Target, monothiol glutaredoxin-5, mitochondrial, from Schizosaccharomyces pombe: MNSMFRFWIPKTSISMQLRMLSTQTRQALEQAVKEDPIVLFMKGTPTRPMCGFSLKAIQILSLENVASDKLVTYNVLSNDELREGIKEFSDWPTIPQLYINGEFVGGSDILASMHKSGELHKILKEINALAPEQPKDSEEETTKKD

Starting design, a 64-residue minibinder: SKLEKLKKKMEKEPEWEKYKKLWEEHEPAIEEMLESYEEYEDNEEFIDEQKKLLLAFFKNVLNQ

Predicted structure:
């Protein structure tokens, strides 16, 4: 995934060229967000989020029990043009950004709100993006005492 | 601080030694995440909820 965007970076890159989203970059992003049911642009990876907002997004998706084969993540810290390009693509100024079936859903605060209301779970269930329900025993180590 | 309150609650977990290294590795991100909720700093219910979320995350990381 990340190698696709490195391939699109022109050799004559000038910092001022990043003000406009190129046709090629836009097309690559359009394909990327539609290629998998759930696409998350984040700082870091699902096991090592590099900022608190990305950690929050991963926590919410984990609580929703999203199937691992339905989620693809892009680490925007590996490519500055990806990081700025996705902000212009979505017209949303921050990372992380979640896409479901090619449609921008929101960042960490919107995901938290949708999780709390149950709306996020409903959407994920409708697209068959949830993993099989795990037995309660395997999750009993969550906050029983404190 | 929220970070100190959360850490104190995490340290009371029976299996804290299991998660201690993960806490240390992720502490900067945890602090940044907590700071995004400034209006909840004195809310004990918020801290309890954050502990629950963090334990679930650590369990996931350990199980891969």

The site combines a target loop around R48, P49 and C51 with the helical stretch from G52 to L63. The binder's second helix lies along the loop and the start of that stretch, while its third helix meets the nonpolar target residues P49, L55, I58 and L63. All structures and outcomes here are computed, with no experiment behind them. Each candidate is made from the template, the best design so far, and compared with it.

Q: Is K52->N predicted to improve binding, or is it a liability?

A: Neither; it is predicted to be neutral. Binder position 52, in helix 3, makes no lasting target contact as lysine or asparagine, which probably explains why its charge is dispensable. Elsewhere, binder F57 gains a contact with target Q59, and binder A29 loses one with target C51. The template stays.

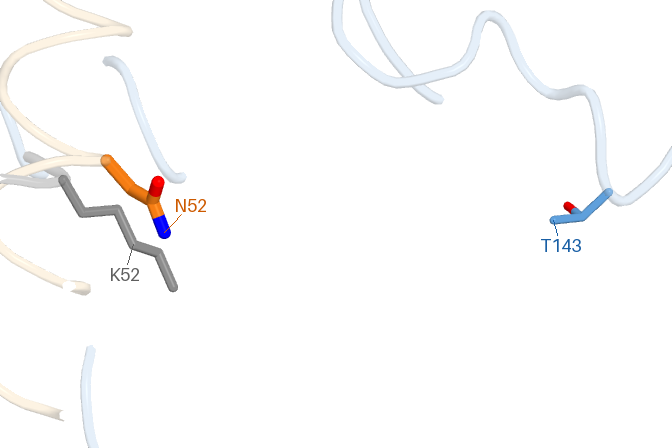
K52->N near target T143, with the old side chain gray, the new one orange and target residues blue. Dashes in these pictures mark polar contacts in a single prediction; the text follows the consensus of the predictions, so the two can differ.

Q: Would K51->N with K52->F be expected to mature affinity?

A: No, predicted affinity stays about flat. Neither helix 3 position engages the target steadily, before or after, so the new aromatic ring apparently has nothing to rest against. Binder M33 picks up target Q59 without evident benefit, and neither substitution is kept.

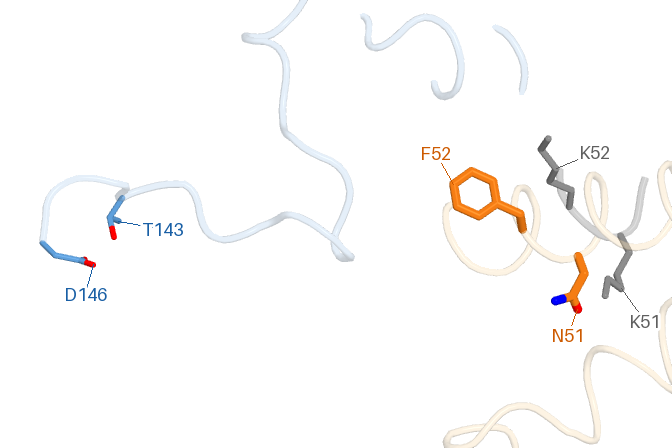
K51->N and K52->F, with target T143 and D146.

Q: Does F57->R leave predicted binding unchanged?

A: No, predicted binding falls sharply. In the template, F57 reaches from helix 3 onto target P49, L55 and I58. With arginine, the binder can no longer be placed reliably. A charged group is probably a poor replacement for a ring on this hydrophobic patch, and F57 stays.

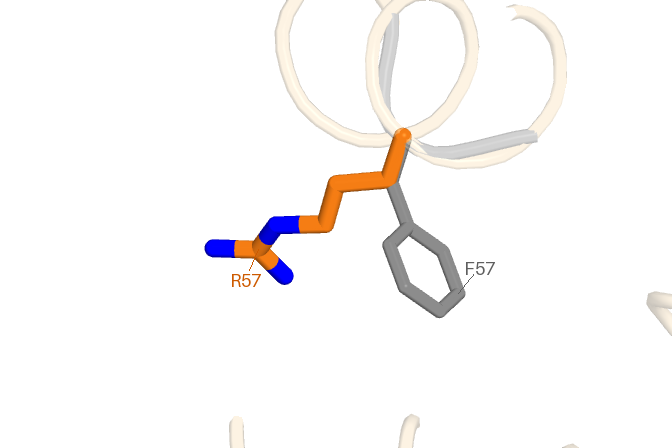
F57->R, with the old binder overlaid on the new pose and no target residue near enough to draw.

Q: Is the Y37->L variant expected to hold onto the target as well as before?

A: No, it is expected to hold on less well. Binder Y37, in the loop after helix 2, lies against target K56, whereas the leucine variant's position on the target is uncertain. A flat ring may support lysine's long side chain better than a short, branched group does. Y37 remains.

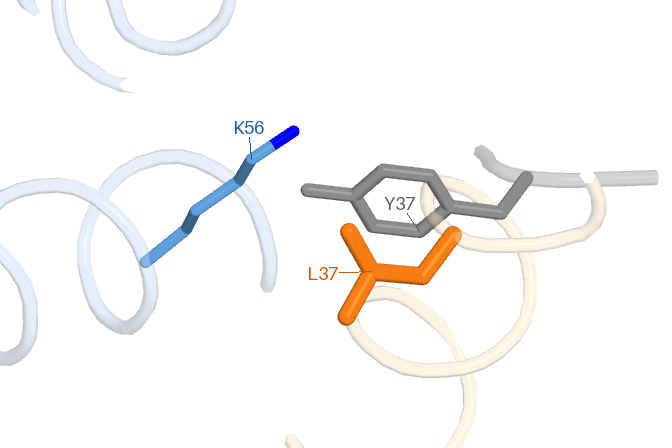
Y37->L beside target K56.

Q: Is K52->S modelled as an improvement to binding, or as a liability?

A: Neither; it is modelled as neutral, and the template is unchanged. Serine, like lysine, finds no stable partner on the target. This helix 3 position seems to accept very different side chains because it does little at the interface.

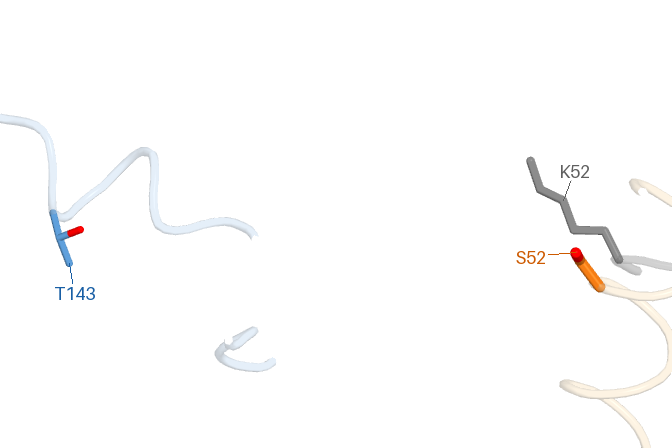
K52->S, with target T143.

Q: Would H26->W be predicted to mature affinity?

A: No, it severely erodes predicted affinity and is dropped. Binder H26, in helix 2, rests on target P49, but the tryptophan variant yields no trustworthy arrangement. The double ring may be too bulky for this spot beside the target loop.

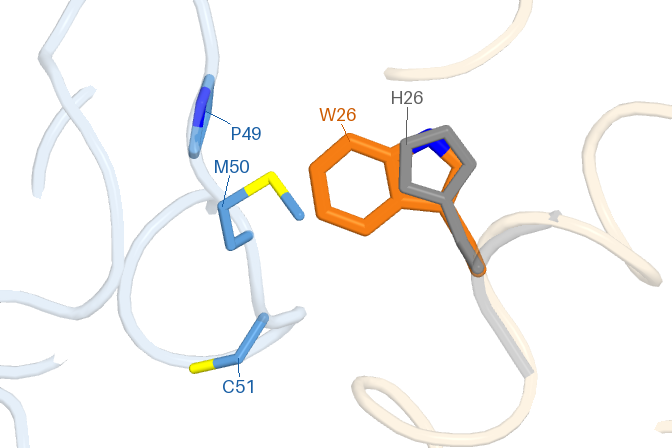
H26->W, with the old binder overlaid on the new pose, and target P49, M50 and C51.

Q: Does H26->R leave modelled binding unchanged?

A: No, modelled binding rises greatly. Histidine's contact with target P49 gives way to a hydrogen bond from arginine to the backbone of target T47. The long, flexible donor plausibly suits this loop well enough to outweigh the nearby like charge of target R48. R26 enters the template.

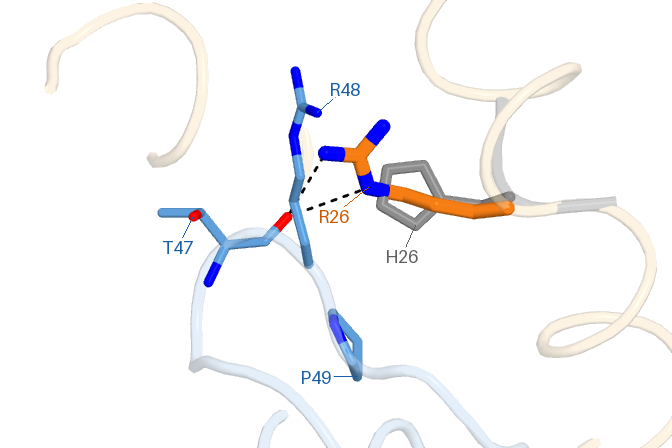
H26->R, with target T47, R48 and P49.

Q: With R26->F and M33->Y, is the binder predicted to hold on as well as before?

A: No, its predicted hold is far weaker. In helix 2, F26 trades the hydrogen bond to target T47 for packing against target R48 and P49. Binder Y33 keeps methionine's contacts with target G52, L55 and K56 and adds F53.

Around target K56, hydrogen bonds from binder Y37 and Q50 replace one from binder S36. Binder Y37 stops packing there, and binder E32 stops packing against target G52. Neither substitution can be blamed alone, and the template stays.

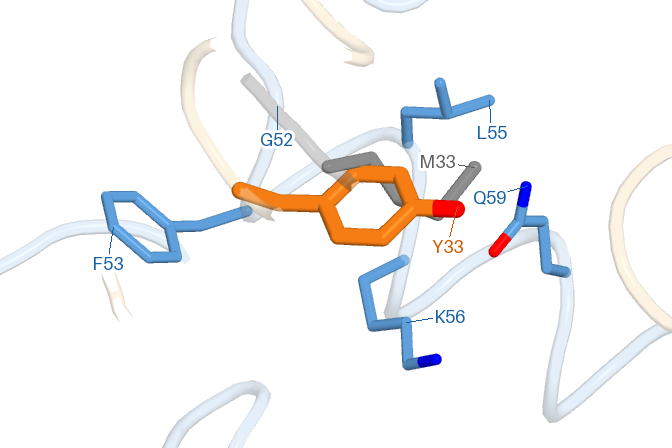
M33->Y, with target G52, F53, L55, K56 and Q59.

Q: Is E32->V expected to improve binding, or is it a liability?

A: It is a serious predicted liability. Binder E32, in helix 2, hydrogen-bonds to the backbone of target G52 and lies against G52 and F53. The valine variant has no dependable pose. Backbone NH groups at the start of a helix often welcome a carboxylate, which may be why a short, nonpolar side chain cannot stand in. E32 is retained.

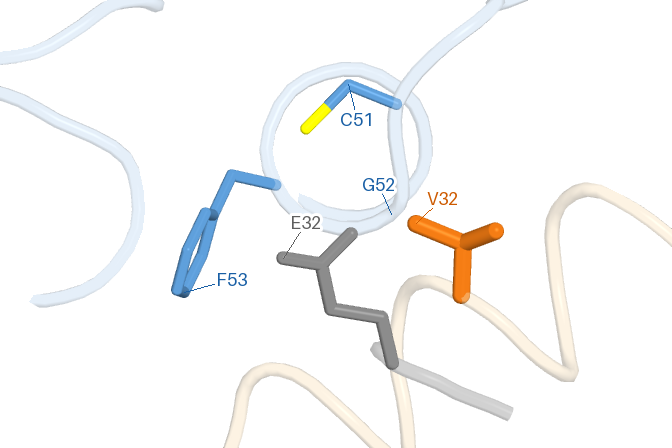
E32->V, with target C51, G52 and F53.

Q: Would M33->Y with F57->W count as affinity-maturing in the predictions?

A: No, the pair erodes predicted affinity heavily and is discarded. In the template, M33 touches target G52, L55 and K56, while F57 touches target T47, P49 and L55. The new complex is too uncertain to show what replaces these contacts. Two enlarged side chains might crowd target L55, but their effects cannot be separated here.

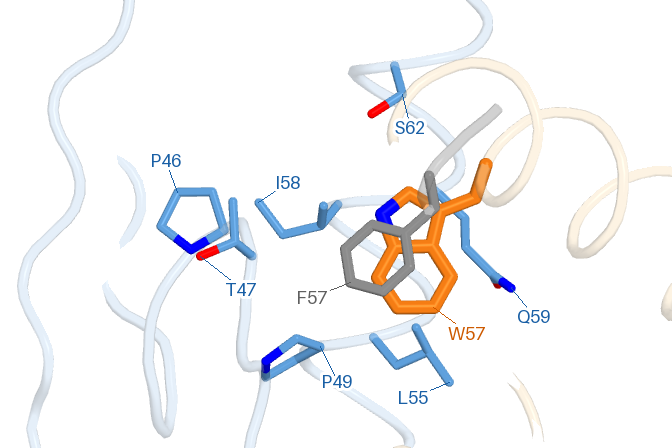
F57->W, with target residues including T47, P49, L55 and I58.

Q: Do R26->F and A29->F together leave computed binding unchanged?

A: No, computed binding goes up. Binder F26 gives up arginine's hydrogen bond, removes the like charge near target R48, and settles on R48 and P49. One turn along helix 2, where alanine reaches only target C51, F29 covers target P49, M50 and C51. Broader packing over the loop probably explains the gain, and both substitutions join the template.

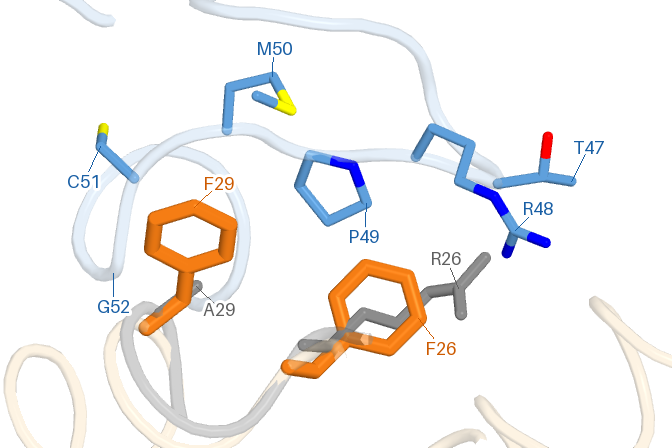
R26->F and A29->F, with target T47 through G52.

Q: Does the F29->Y variant hold on as well as before in the model?

A: No, its modelled hold is weaker, so F29 stays. Tyrosine keeps target M50 and C51 but loses P49, and binder V61 leaves target T47. New contacts elsewhere, including a salt bridge from binder E49 to target K116, do not compensate. The added hydroxyl may sit poorly against this largely nonpolar part of the loop.

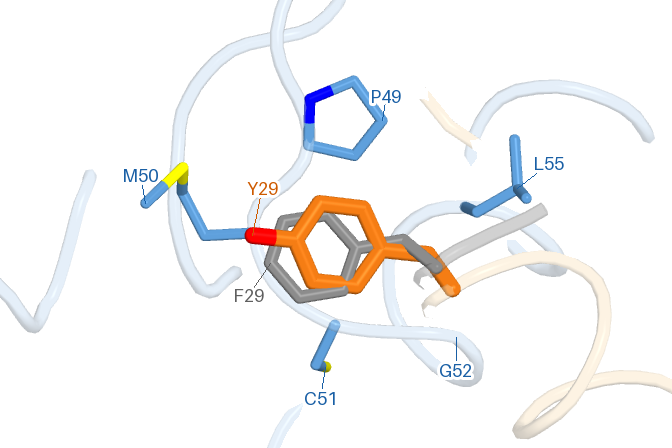
F29->Y, with target P49, M50, C51, G52 and L55.

Q: Does M33->Y alone improve predicted binding, or is it a liability?

A: It improves predicted binding and is carried forward. Binder Y33 retains the contacts with target G52, L55 and K56 and reaches target Q59 with both packing and a hydrogen bond. In helix 3, binder L53 gains target I60, and binder A56 gains target S62 and L63, although binder S36 loses its hydrogen bond to target K56. Tyrosine seems to suit a surface that offers both packing and a polar partner.

The earlier candidate with F26 and Y33 fares far worse, yet differs from this one only in having A29. That comparison isolates F29 as important in this combination.

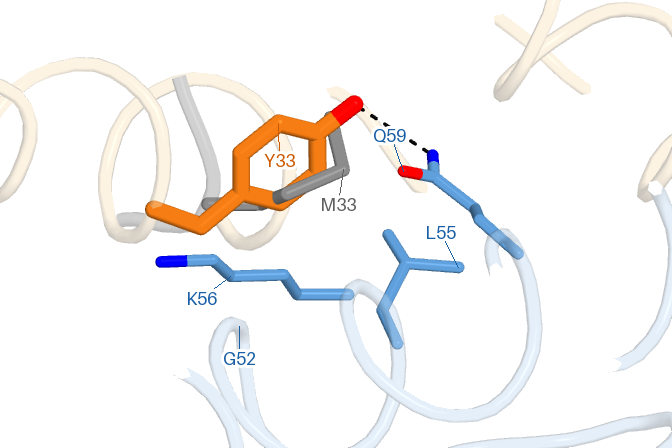
M33->Y, with target G52, L55, K56 and Q59.

Q: Would F29->R with L53->F be expected to mature affinity?

A: No, expected affinity drops steeply, and the template stands. Binder R29 keeps the contacts with target M50, C51 and G52 and hydrogen-bonds to the backbone of target P49. In helix 3, binder F53 keeps target Q59 and L63 but exchanges I60 for H115. Despite some gains elsewhere, binder F26 comes off target R48 and P49, and binder A56 leaves target S62. That lost packing may explain the drop, though either substitution could be responsible.

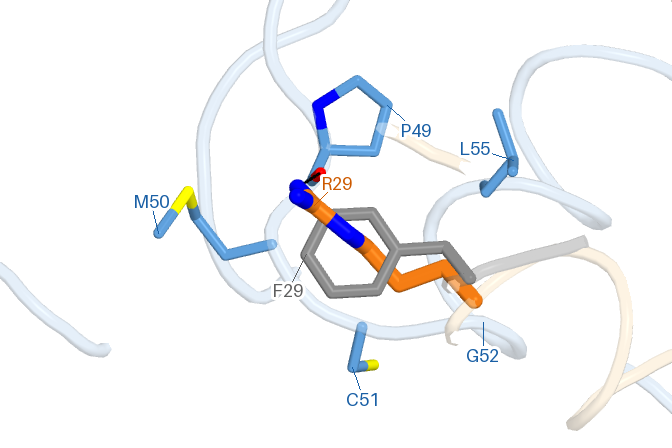
F29->R, with target P49, M50, C51, G52 and L55.

Q: Does N60->I leave predicted binding unchanged?

A: No, predicted binding goes down by a wide margin. Binder N60, in helix 3, hydrogen-bonds to target S62, which isoleucine can only lean against. Depriving the serine hydroxyl of its partner probably costs more than is gained from new contacts, such as a hydrogen bond between binder Y37 and target K56. N60 stays.

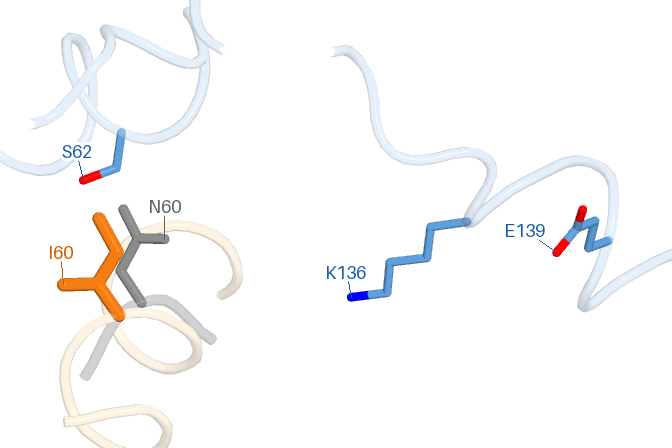
N60->I, with target S62, K136 and E139.

The best design overall carries H26->F, A29->F and M33->Y. Its interface is modelled with confidence, and it is predicted to bind far better than the starting design.

Final sequence: SKLEKLKKKMEKEPEWEKYKKLWEEFEPFIEEYLESYEEYEDNEEFIDEQKKLLLAFFKNVLNQ

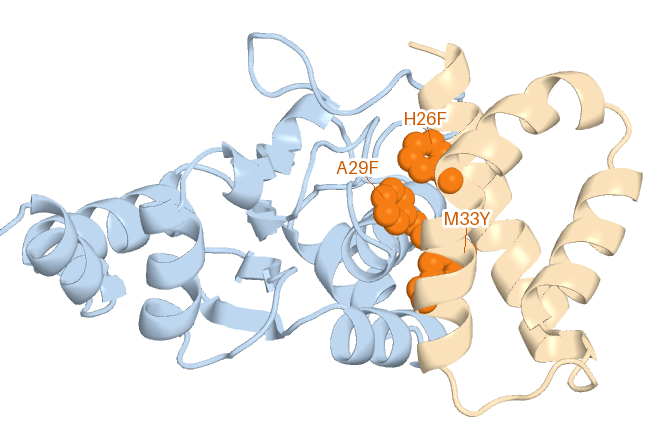
The whole final complex, with the target pale blue, the binder pale orange and side chains that differ from the start as orange spheres.

Against this target, the predictions favor aromatic packing from binder helix 2: F26 with F29 over target R48 through G52, and, alongside that pair, Y33 reaching target Q59. Arginine also serves at binder position 26 in the design with A29 and M33. The predictions further favor binder F57 on the hydrophobic patch around target L55, binder Y37 against target K56, and the hydrogen-bonding binder residues E32 and N60 facing the target's G52 backbone and S62. Binder positions 51 and 52 make little difference.

They disfavor tryptophan at binder position 26, tyrosine at 29, leucine at 37, arginine at 57, and branched nonpolar side chains at 32 and 60. The combinations to avoid are F26 and Y33 with alanine left at 29, M33->Y with F57->W, and F29->R with L53->F.